The target is a Crp/Fnr family transcriptional regulator from Leptolyngbya.

Target sequence: MPLVHSSSLNSPLTLSLLRSPKLQFQRKKLLTLRPDCLWEIETGYVRSVTWTGSGEVTTLGIWGAGDMIGKPLSRLKHYQLECLTDVTAQLIPTSNAEAQAAWMRYTNQTEIMLQFMHIRSTSQRLLKLLYWLAARFGTQVDQGYLLDVPLTHQLIAEMLGTTRVTVTRMFNDFAQQGKICPLPRRKLLILCADLGRELAEFEF

Starting minibinder sequence: MSEEELEENEEIREMAAEFVEQYFEAKAELEAVGDNGSERAKILRRRIRGRKEALSLMLEMEYPTEENREIISQVL

Predicted starting complex, target first:
């Protein structure tokens, strides 16, 4: 059995299980884009960003603990991964068995965002986005979910294809309706008892 | 206290003071409207519960000052 175990240590499966050291990135820094690796995020939040030839910016998604994200998932010419917080992350080779699921997750989240972009009411689009982010990243508290993704109104505008001013107005409206409550340090309280019910129409 | 901690505590102070005011305003309006099944009463109950929860969460934030705790204690 020793030779088989030694051979297993050098196999593509064994190499795909090797773990790179965990790296730390400060808020606003870019994760290095590697053609053969993904980043597995341990702590913090990252956004994926693209832009047009004219420089118009789109935020493609927000990624947090447990997500695997990287250049191999995107064929876009303009692509960056920007830290929204301090981030700890680890490189995972695309040959790693755990990395294989990243393509399906990336596709699914892209499909979900596309569904949201087809909501005609911009305020409902924002509300569903917030509920979905709370479902992904929220910590349950007595009156709903605490979302610690530092969502600026400009970032949200770039996700939803609207303006910062429009996002600010909608946040104020939702707060008046008792649906959200902004907190210090860009945290957000989502006042919803049942995210599954609120998201059920999308059946994802 | 660091500059970052001072800025965070000032943000907490300002937001806590605003939320305390909004909490009592919503309670007063709910009393006037009547605590019933109307849509307005439902909204007011959500705002009241939400502001109270938000104030409780602010107490758990790193580096709250005694001043911030005093402000929040008006509700909790």
């Amino acid at each position: 059995m020793p030779l088989v175990h030694s051979s297993s240590l050098n196999s593509p499966l064994t190499l795909s299980l090797l773990r790179s050291p965990k790296l730390q990135f400060q808020r606003k820094k870019l994760l290095t884009l590697r053609p053969d690796c993904l980043w597995e995020i341990e702590t913090g939040y990252v956004r994926s960003v693209t832009w047009t030839g004219s420089g118009e910016v789109t935020t493609l998604g927000i990624w947090g603990a447990g997500d695997m994200i990287g250049k191999p998932l995107s064929r876009l010419k303009h692509y960056q991964l920007e830290c929204l917080t301090d981030v700890t992350a680890q490189l995972i080779p695309t040959s790693n068995a755990e990395a294989q699921a990243a393509w399906m997750r990336y596709t699914n989240q892209t499909e979900i965002m596309l569904q949201f972009m087809h909501i005609r009411s911009t305020s409902q689009r924002l509300l569903k986005l917030l509920y979905w982010l709370a479902a992904r990243f929220g910590t349950q508290v007595d009156q709903g979910y605490l979302l610690d993704v530092p969502l600026t109104h400009q970032l949200i505008a770039e996700m939803l294809g609207t303006t910062r001013v429009t996002v600010t107005r909608m946040f104020n409206d939702f707060a008046q309706q008792g649906k959200i409550c902004p907190l210090p340090r860009r945290k957000l309280l989502i006042l919803c008892a049942d995210l599954g019910r609120e998201l059920a129409e999308f059946e994802f | 206290m660091s500059e970052e901690e001072l800025e965070e505590n000032e943000e907490i102070r300002e937001m806590a003071a605003e939320f305390v005011e909004q909490y009592f305003e919503a309670k007063a309006e709910l009393e006037a409207v009547g605590d019933n099944g109307s849509e307005r009463a439902k909204i007011l109950r959500r705002r009241i519960r939400g502001r109270k929860e938000a104030l409780s969460l602010m107490l758990e934030m790193e580096y709250p000052t005694e001043e911030n705790r005093e402000i929040i204690s008006q509700v909790l």

Every structure and every change in binding described here is a computed prediction, not a measurement.

The first mutant changes the binder's glutamate 8 to threonine, arginine 47 to glutamine and methionine 58 to glutamine. In this variant, the binder's predicted hold on the target is far weaker, and the starting design remains the running best. Originally, binder Glu8 forms a salt bridge with target Arg185, while Arg47 and Met58 rest against the target's Gln176 and Pro184, respectively. The mutant cannot be placed reliably on the target. Losing a charge pair and making a nonpolar contact polar could both hurt, but the edits cannot be judged separately.

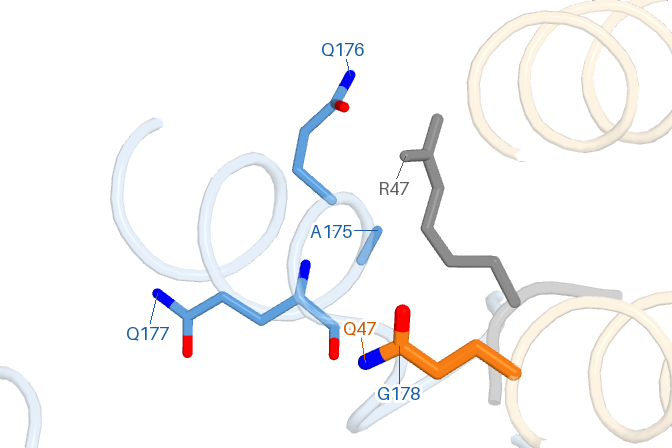
Arginine 47 to glutamine, overlaid on the earlier pose near target Ala175 to Gly178, with the old side chain gray, the new one orange and target residues blue. In every panel, a dashed line is a polar contact in that particular model; only those that persist from model to model count as bonds in the text.

Benchmarked against the running best, the arginine 49 to glycine mutant ranks about equally for predicted binding and is not kept. Arg49, on the binder's second helix, lies against target Gln143 and hydrogen bonds to it. Glycine only grazes that residue, while binder Leu57 picks up a contact with target Leu146. The hydrogen bond appears dispensable, perhaps because water can satisfy these polar groups about as well.

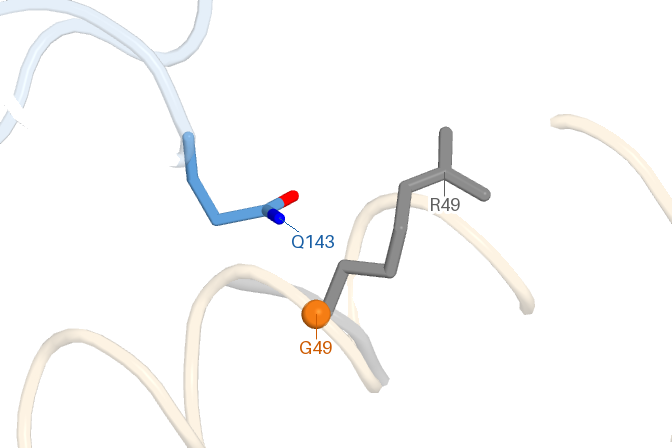
Arginine 49 to glycine, beside target Gln143.

Under arginine 49 to tyrosine, predicted affinity for the target holds steady, and the running best stands. The aromatic ring keeps contact with target Gln143 but makes no hydrogen bond to it, again suggesting that this position needs neither that bond nor a positive charge.

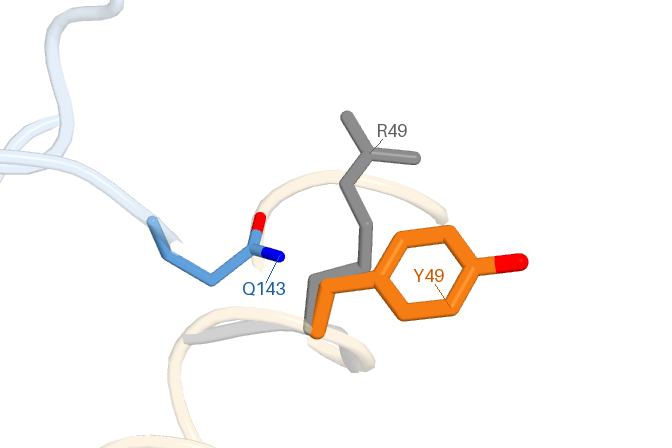
Arginine 49 to tyrosine, with target Gln143.

Consider glutamate 62 to aspartate, which is predicted to leave binding much as it is and is not adopted. Glu62 sits in a binder loop and hydrogen bonds through its backbone to target Arg185. The shorter aspartate has no lasting contact with the target, so this loop interaction probably contributes little.

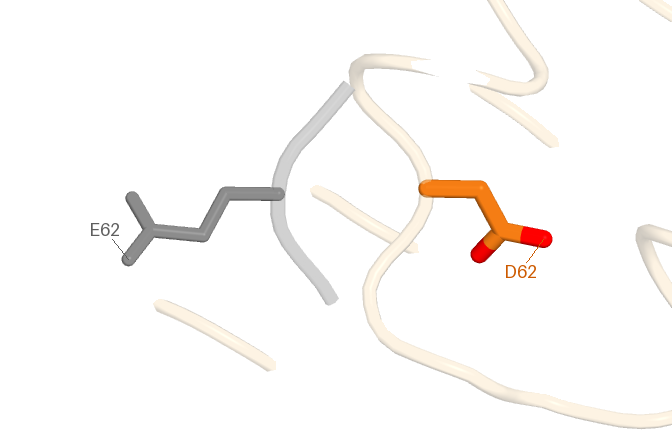
Glutamate 62 to aspartate, with the old binder overlaid on the new pose and no target residue near enough to draw.

Relative to the running best, glutamate 8 to tryptophan together with alanine 54 to tyrosine is predicted to strongly disfavor complex formation, and both are dropped. Tryptophan cannot replace the salt bridge from binder Glu8 to target Arg185. Ala54, on the binder's second helix, lies just within reach of target Cys181, Leu183 and Leu189, where a tyrosine may not fit. No dependable bound arrangement emerges, so lost charge pairing and crowding both remain possible explanations.

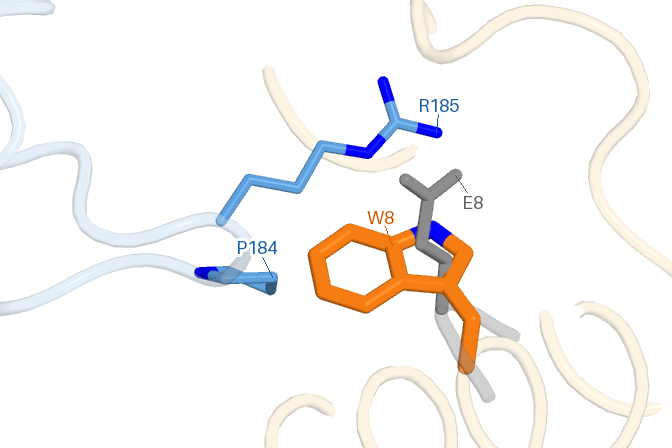
Glutamate 8 to tryptophan, overlaid on the earlier pose beside target Pro184 and Arg185.

In the mutant combining glutamate 11 to lysine with leucine 57 to alanine, the binder's modelled hold is much weaker, and neither edit is kept. Binder Glu11 touches target Pro184 and hydrogen bonds to the backbone of Arg185, while binder Leu57 meets target Leu189. The mutant's position on the target is uncertain. Plausibly, lysine brings an unwelcome positive charge near the target's arginine, and alanine takes away useful hydrophobic surface.

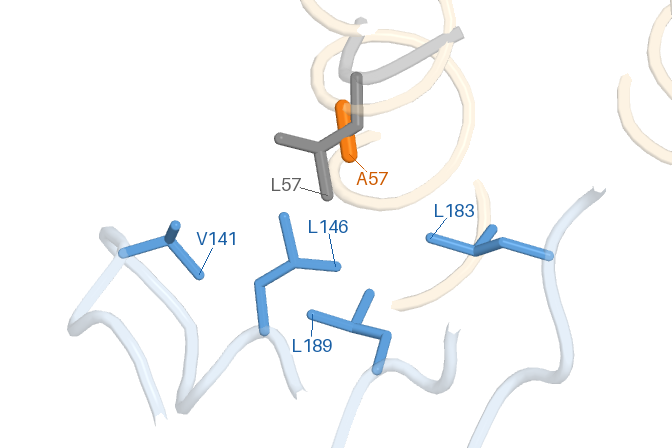
Leucine 57 to alanine, facing target Val141, Leu146, Leu183 and Leu189.

Compared with the running best, the leucine 57 to glutamine mutant ranks about level for predicted binding and is set aside. The side chain trades its contact with target Leu189 for one with Leu183, and binder Glu53 shifts its hydrogen bond from the backbone of target Asp142 to that of Gln143. A polar residue of roughly similar size is thus tolerated beside this hydrophobic patch.

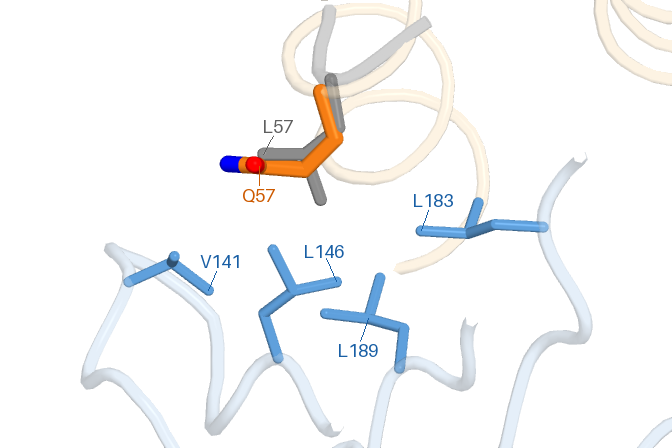
Leucine 57 to glutamine, near target Val141, Leu146, Leu183 and Leu189.

Under glutamate 62 to proline, computed affinity hardly moves, leaving the running best in place. The binder's backbone hydrogen bond to target Arg185 gives way to simple packing against the same residue. As with aspartate, losing that bond has no evident cost.

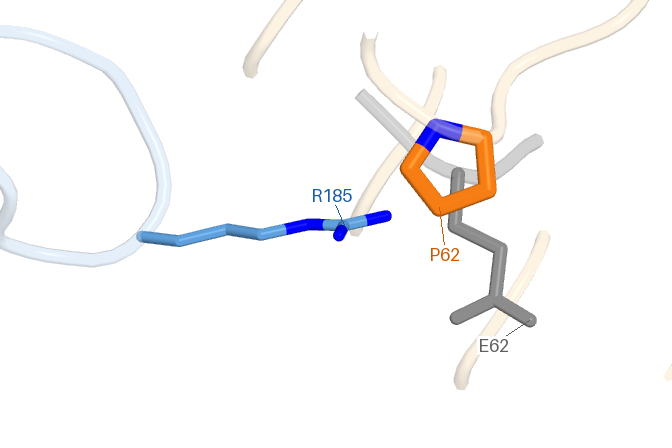
Glutamate 62 to proline, next to target Arg185.

Consider phenylalanine 19 to tyrosine, which is expected to improve binding and becomes the running best. Phe19, on the binder's first helix, leans on target Cys181. Tyrosine preserves that contact, extends to target Pro182 and hydrogen bonds to its backbone, while binder Met15 also gains contact with Pro182. A proline in a chain has no amide hydrogen, so the likely bond runs from the new hydroxyl to the proline's carbonyl. The gain plausibly comes from satisfying this strand carbonyl without giving up the ring's packing.

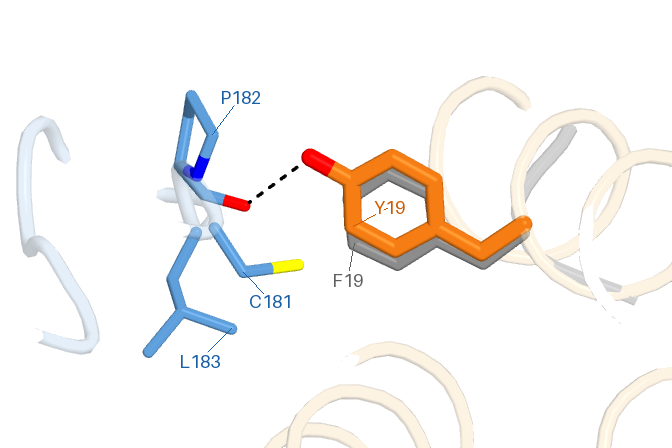
Phenylalanine 19 to tyrosine, against target Cys181, Pro182 and Leu183.

Relative to the new running best, glutamate 11 to arginine with tyrosine 19 to glutamine seems, in the prediction, to greatly disfavor complex formation, and the pair is discarded. Binder Gln19 still hydrogen bonds to the backbone of target Pro182 but lacks the ring's packing against Cys181 and Pro182. Binder Arg11 loses the glutamate's contacts with target Pro184 and Arg185. Elsewhere, binder Arg47 gives up a hydrogen bond to the backbone of target Gln176 and settles against Gly178. Keeping the bond to Pro182 is evidently not enough to offset these changes.

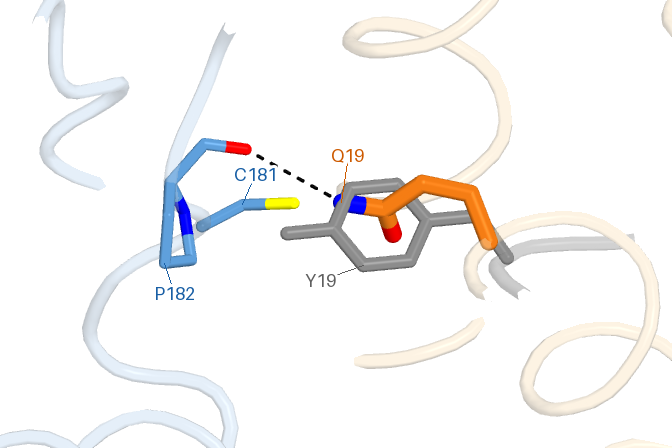
Tyrosine 19 to glutamine, beside target Cys181 and Pro182.

In the mutant with isoleucine 43 to lysine and glutamate 53 to aspartate, the predicted hold on the target is far weaker, so the running best stays. Binder Ile43 rests on target Gln177, which lysine scarcely brushes. Binder Glu53 spans target Val141, Asp142, Gln143 and Leu189 and hydrogen bonds to the Asp142 backbone, whereas aspartate reaches only Gln143. Binder Arg49 also lets go of Gln143. Aspartate keeps the charge but is one methylene shorter, so reach may matter here, although the lysine could share the blame.

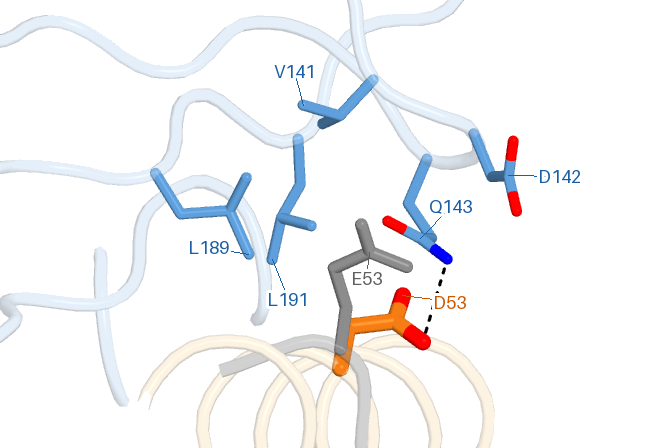
Glutamate 53 to aspartate, among target Val141, Asp142, Gln143, Leu189 and Leu191.

Benchmarked against a running best that now carries Tyr19, arginine 49 to tyrosine again ranks about equally for predicted binding and is not retained. The ring lies against target Gln143 without the arginine's hydrogen bond, just as it did in the starting background.

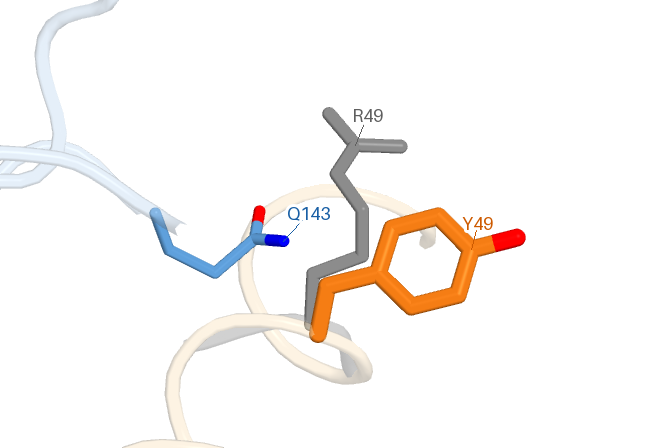
Arginine 49 to tyrosine, alongside target Gln143.

Under tyrosine 19 to arginine, modelled affinity holds steady, and the running best keeps its tyrosine. Arginine no longer nestles against target Pro182, but it hydrogen bonds to that backbone and still contacts Cys181. Binder Arg51 also gains a bond to the backbone of target Ala175. Unlike glutamine, arginine supplies both a donor and contact with Cys181, which may be why it can stand in for tyrosine.

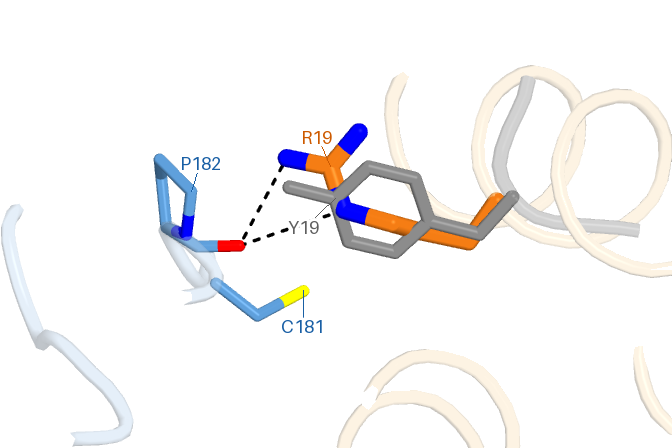
Tyrosine 19 to arginine, with target Cys181 and Pro182.

Consider isoleucine 43 to tryptophan, arginine 46 to tyrosine and leucine 57 to phenylalanine, which together are predicted to worsen binding sharply and are not carried forward. In the running best, Ile43 meets target Gln177, and Leu57 meets target Leu189. Binder Arg46 hydrogen bonds to the Gln177 backbone and lies over target Gly178. The mutant has no reliable placement, so its contacts are unknown. Rigid aromatic rings may keep the second helix from seating, but no single ring can be blamed.

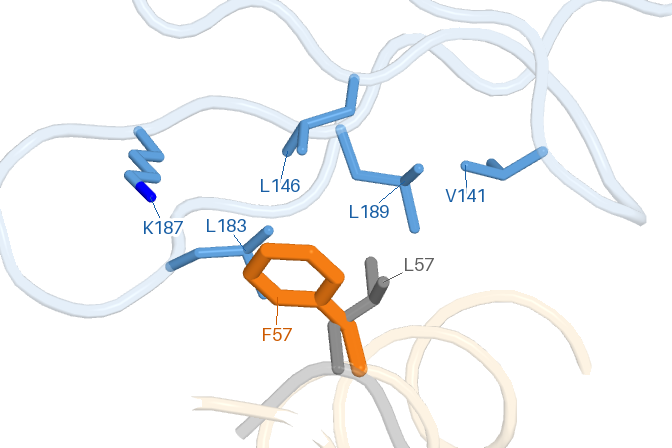
Leucine 57 to phenylalanine, near target Val141, Leu146, Leu183, Lys187 and Leu189.

Relative to the running best, tyrosine 19 to phenylalanine plus glutamate 53 to leucine is computed to disfavor complex formation, and neither is kept. The reversion removes the hydrogen bond to target Pro182, along with the packing that binder residues 19 and 15 had there. Binder Leu53 still touches target Asp142 and Leu189 but loses Val141, Gln143 and the backbone hydrogen bond, and binder Arg49 parts from Gln143. Undoing the earlier gain could explain the decline by itself, so the leucine's own effect is unclear.

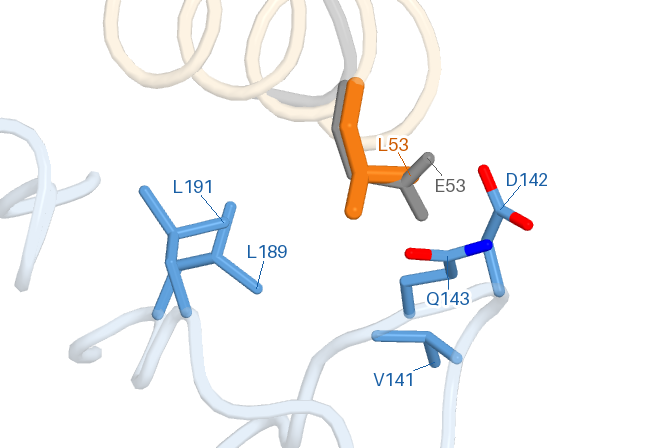
Glutamate 53 to leucine, among target Val141, Asp142, Gln143, Leu189 and Leu191.

In the mutant with glutamine 22 to glutamate and methionine 61 to valine, the binder's predicted hold is stronger, and both edits join the running best. Position 22 has no persistent target contact before or after, and valine gives up the contact that Met61, in the binder's loop, made with target Pro184. The edited residues' own contacts therefore do not explain the gain. It may be indirect: binder Glu4 gains a salt bridge with target Arg185, and binder Glu53 bonds to the backbone of target Gln143. Against that, binder Arg47 loses its bond to target Gln176, and binder Leu57 leaves target Leu189.

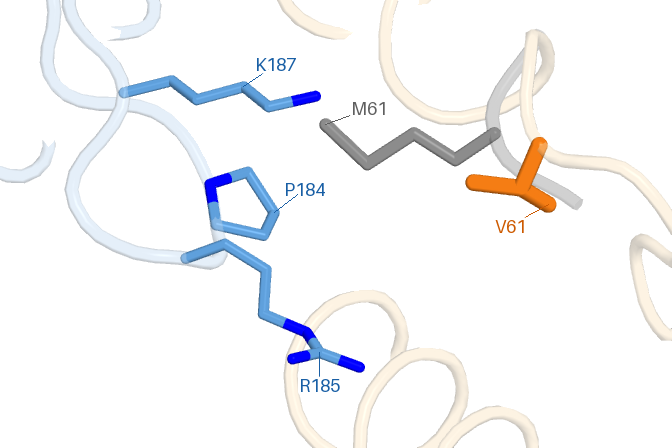
Methionine 61 to valine, near target Pro184, Arg185 and Lys187.

The next mutant changes alanine 17 to leucine, arginine 49 to glycine and arginine 51 to phenylalanine. Benchmarked against the running best, it ranks higher for predicted binding and takes its place. Binder residue 17 has no stable target contact in either form, and Gly49 largely releases target Gln143, an edit that was neutral alone earlier. Binder Phe51 contacts target Cys181 as the arginine did, and binder Arg47 gains a hydrogen bond to the backbone of target Ala175. A nonpolar ring may suit cysteine better than a charged group does, but its contribution is not isolated.

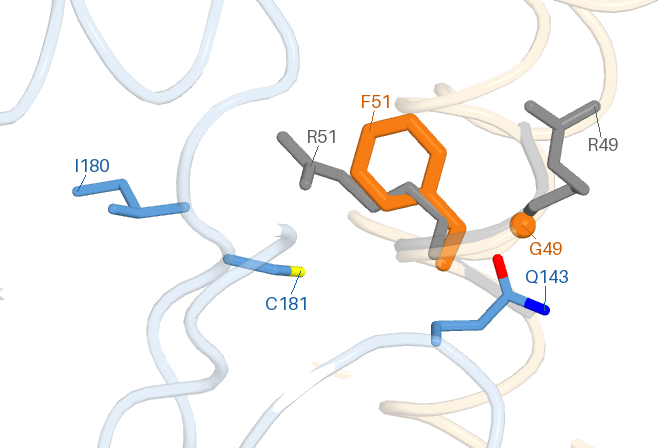
Arginine 51 to phenylalanine and arginine 49 to glycine, with target Gln143, Ile180 and Cys181.

Under tyrosine 19 to leucine and arginine 46 to glutamate, predicted affinity falls steeply, and the running best is unchanged. Binder Leu19 only skims target Cys181 and loses Pro182 altogether. Binder Arg46 donates hydrogen bonds to the backbones of target Gln177 and Gly178, at the end of a helix, where exposed carbonyls generally welcome a positive charge. Glutamate still touches Gly178 but cannot donate such bonds. Binder Glu53 also loses its bond to the backbone of target Gln143. Either edit, or both, could account for the drop.

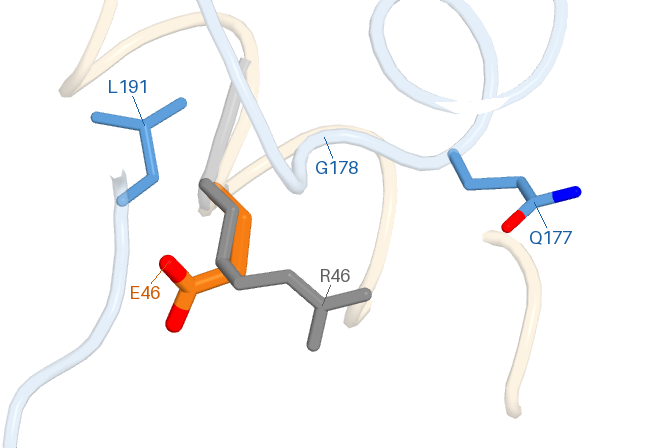
Arginine 46 to glutamate, near target Gln177, Gly178 and Leu191.

The best design overall carries Leu17, Tyr19, Glu22, Gly49, Phe51 and Val61. It is predicted to bind far better than the starting design, and its interface is modelled with confidence.

Final sequence: MSEEELEENEEIREMALEYVEEYFEAKAELEAVGDNGSERAKILRRRIGGFKEALSLMLEVEYPTEENREIISQVL

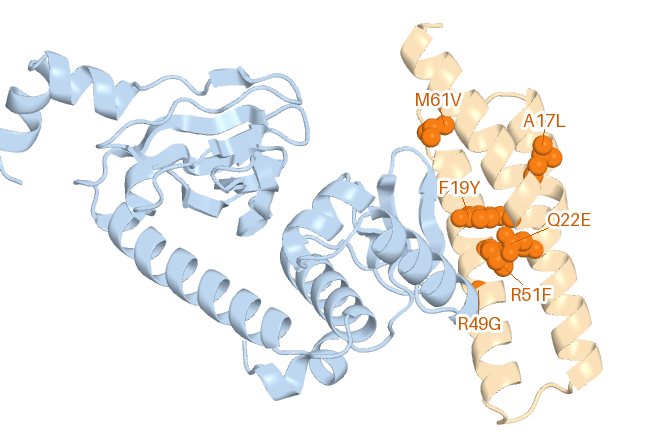
The whole final complex, with the target pale blue, the binder pale orange and side chains that differ from the start as orange spheres.

The predictions favor a binder that covers the target's stretch from Cys181 to Pro184 with nonpolar surface and offers hydrogen bonds to nearby backbone. The clearest evidence is at binder position 19, where tyrosine or arginine both touches target Cys181 and bonds to Pro182. Binder Ile12, Met15, Phe51, Leu57 and Met58 complete that cover.

Other preferences rest on modelled contacts and combined edits, so they are less certain. They point to glutamates at binder positions 4, 8 and 11 around target Arg185, and to binder Ile43, Arg46 and Arg47 along the target's helix end from Ala175 to Gly178. At position 53 they suggest a glutamate, long enough to reach the target's loop from Val141 to Gln143. Binder positions 49 and 62 tolerate varied side chains, and 57 accepts glutamine. The predictions disfavor combinations that remove the acid at 8, reverse the charge at 11 or 46, shorten 53, strip position 19 of its packing or its donor, or crowd positions 43, 46, 54 and 57 with aromatic rings.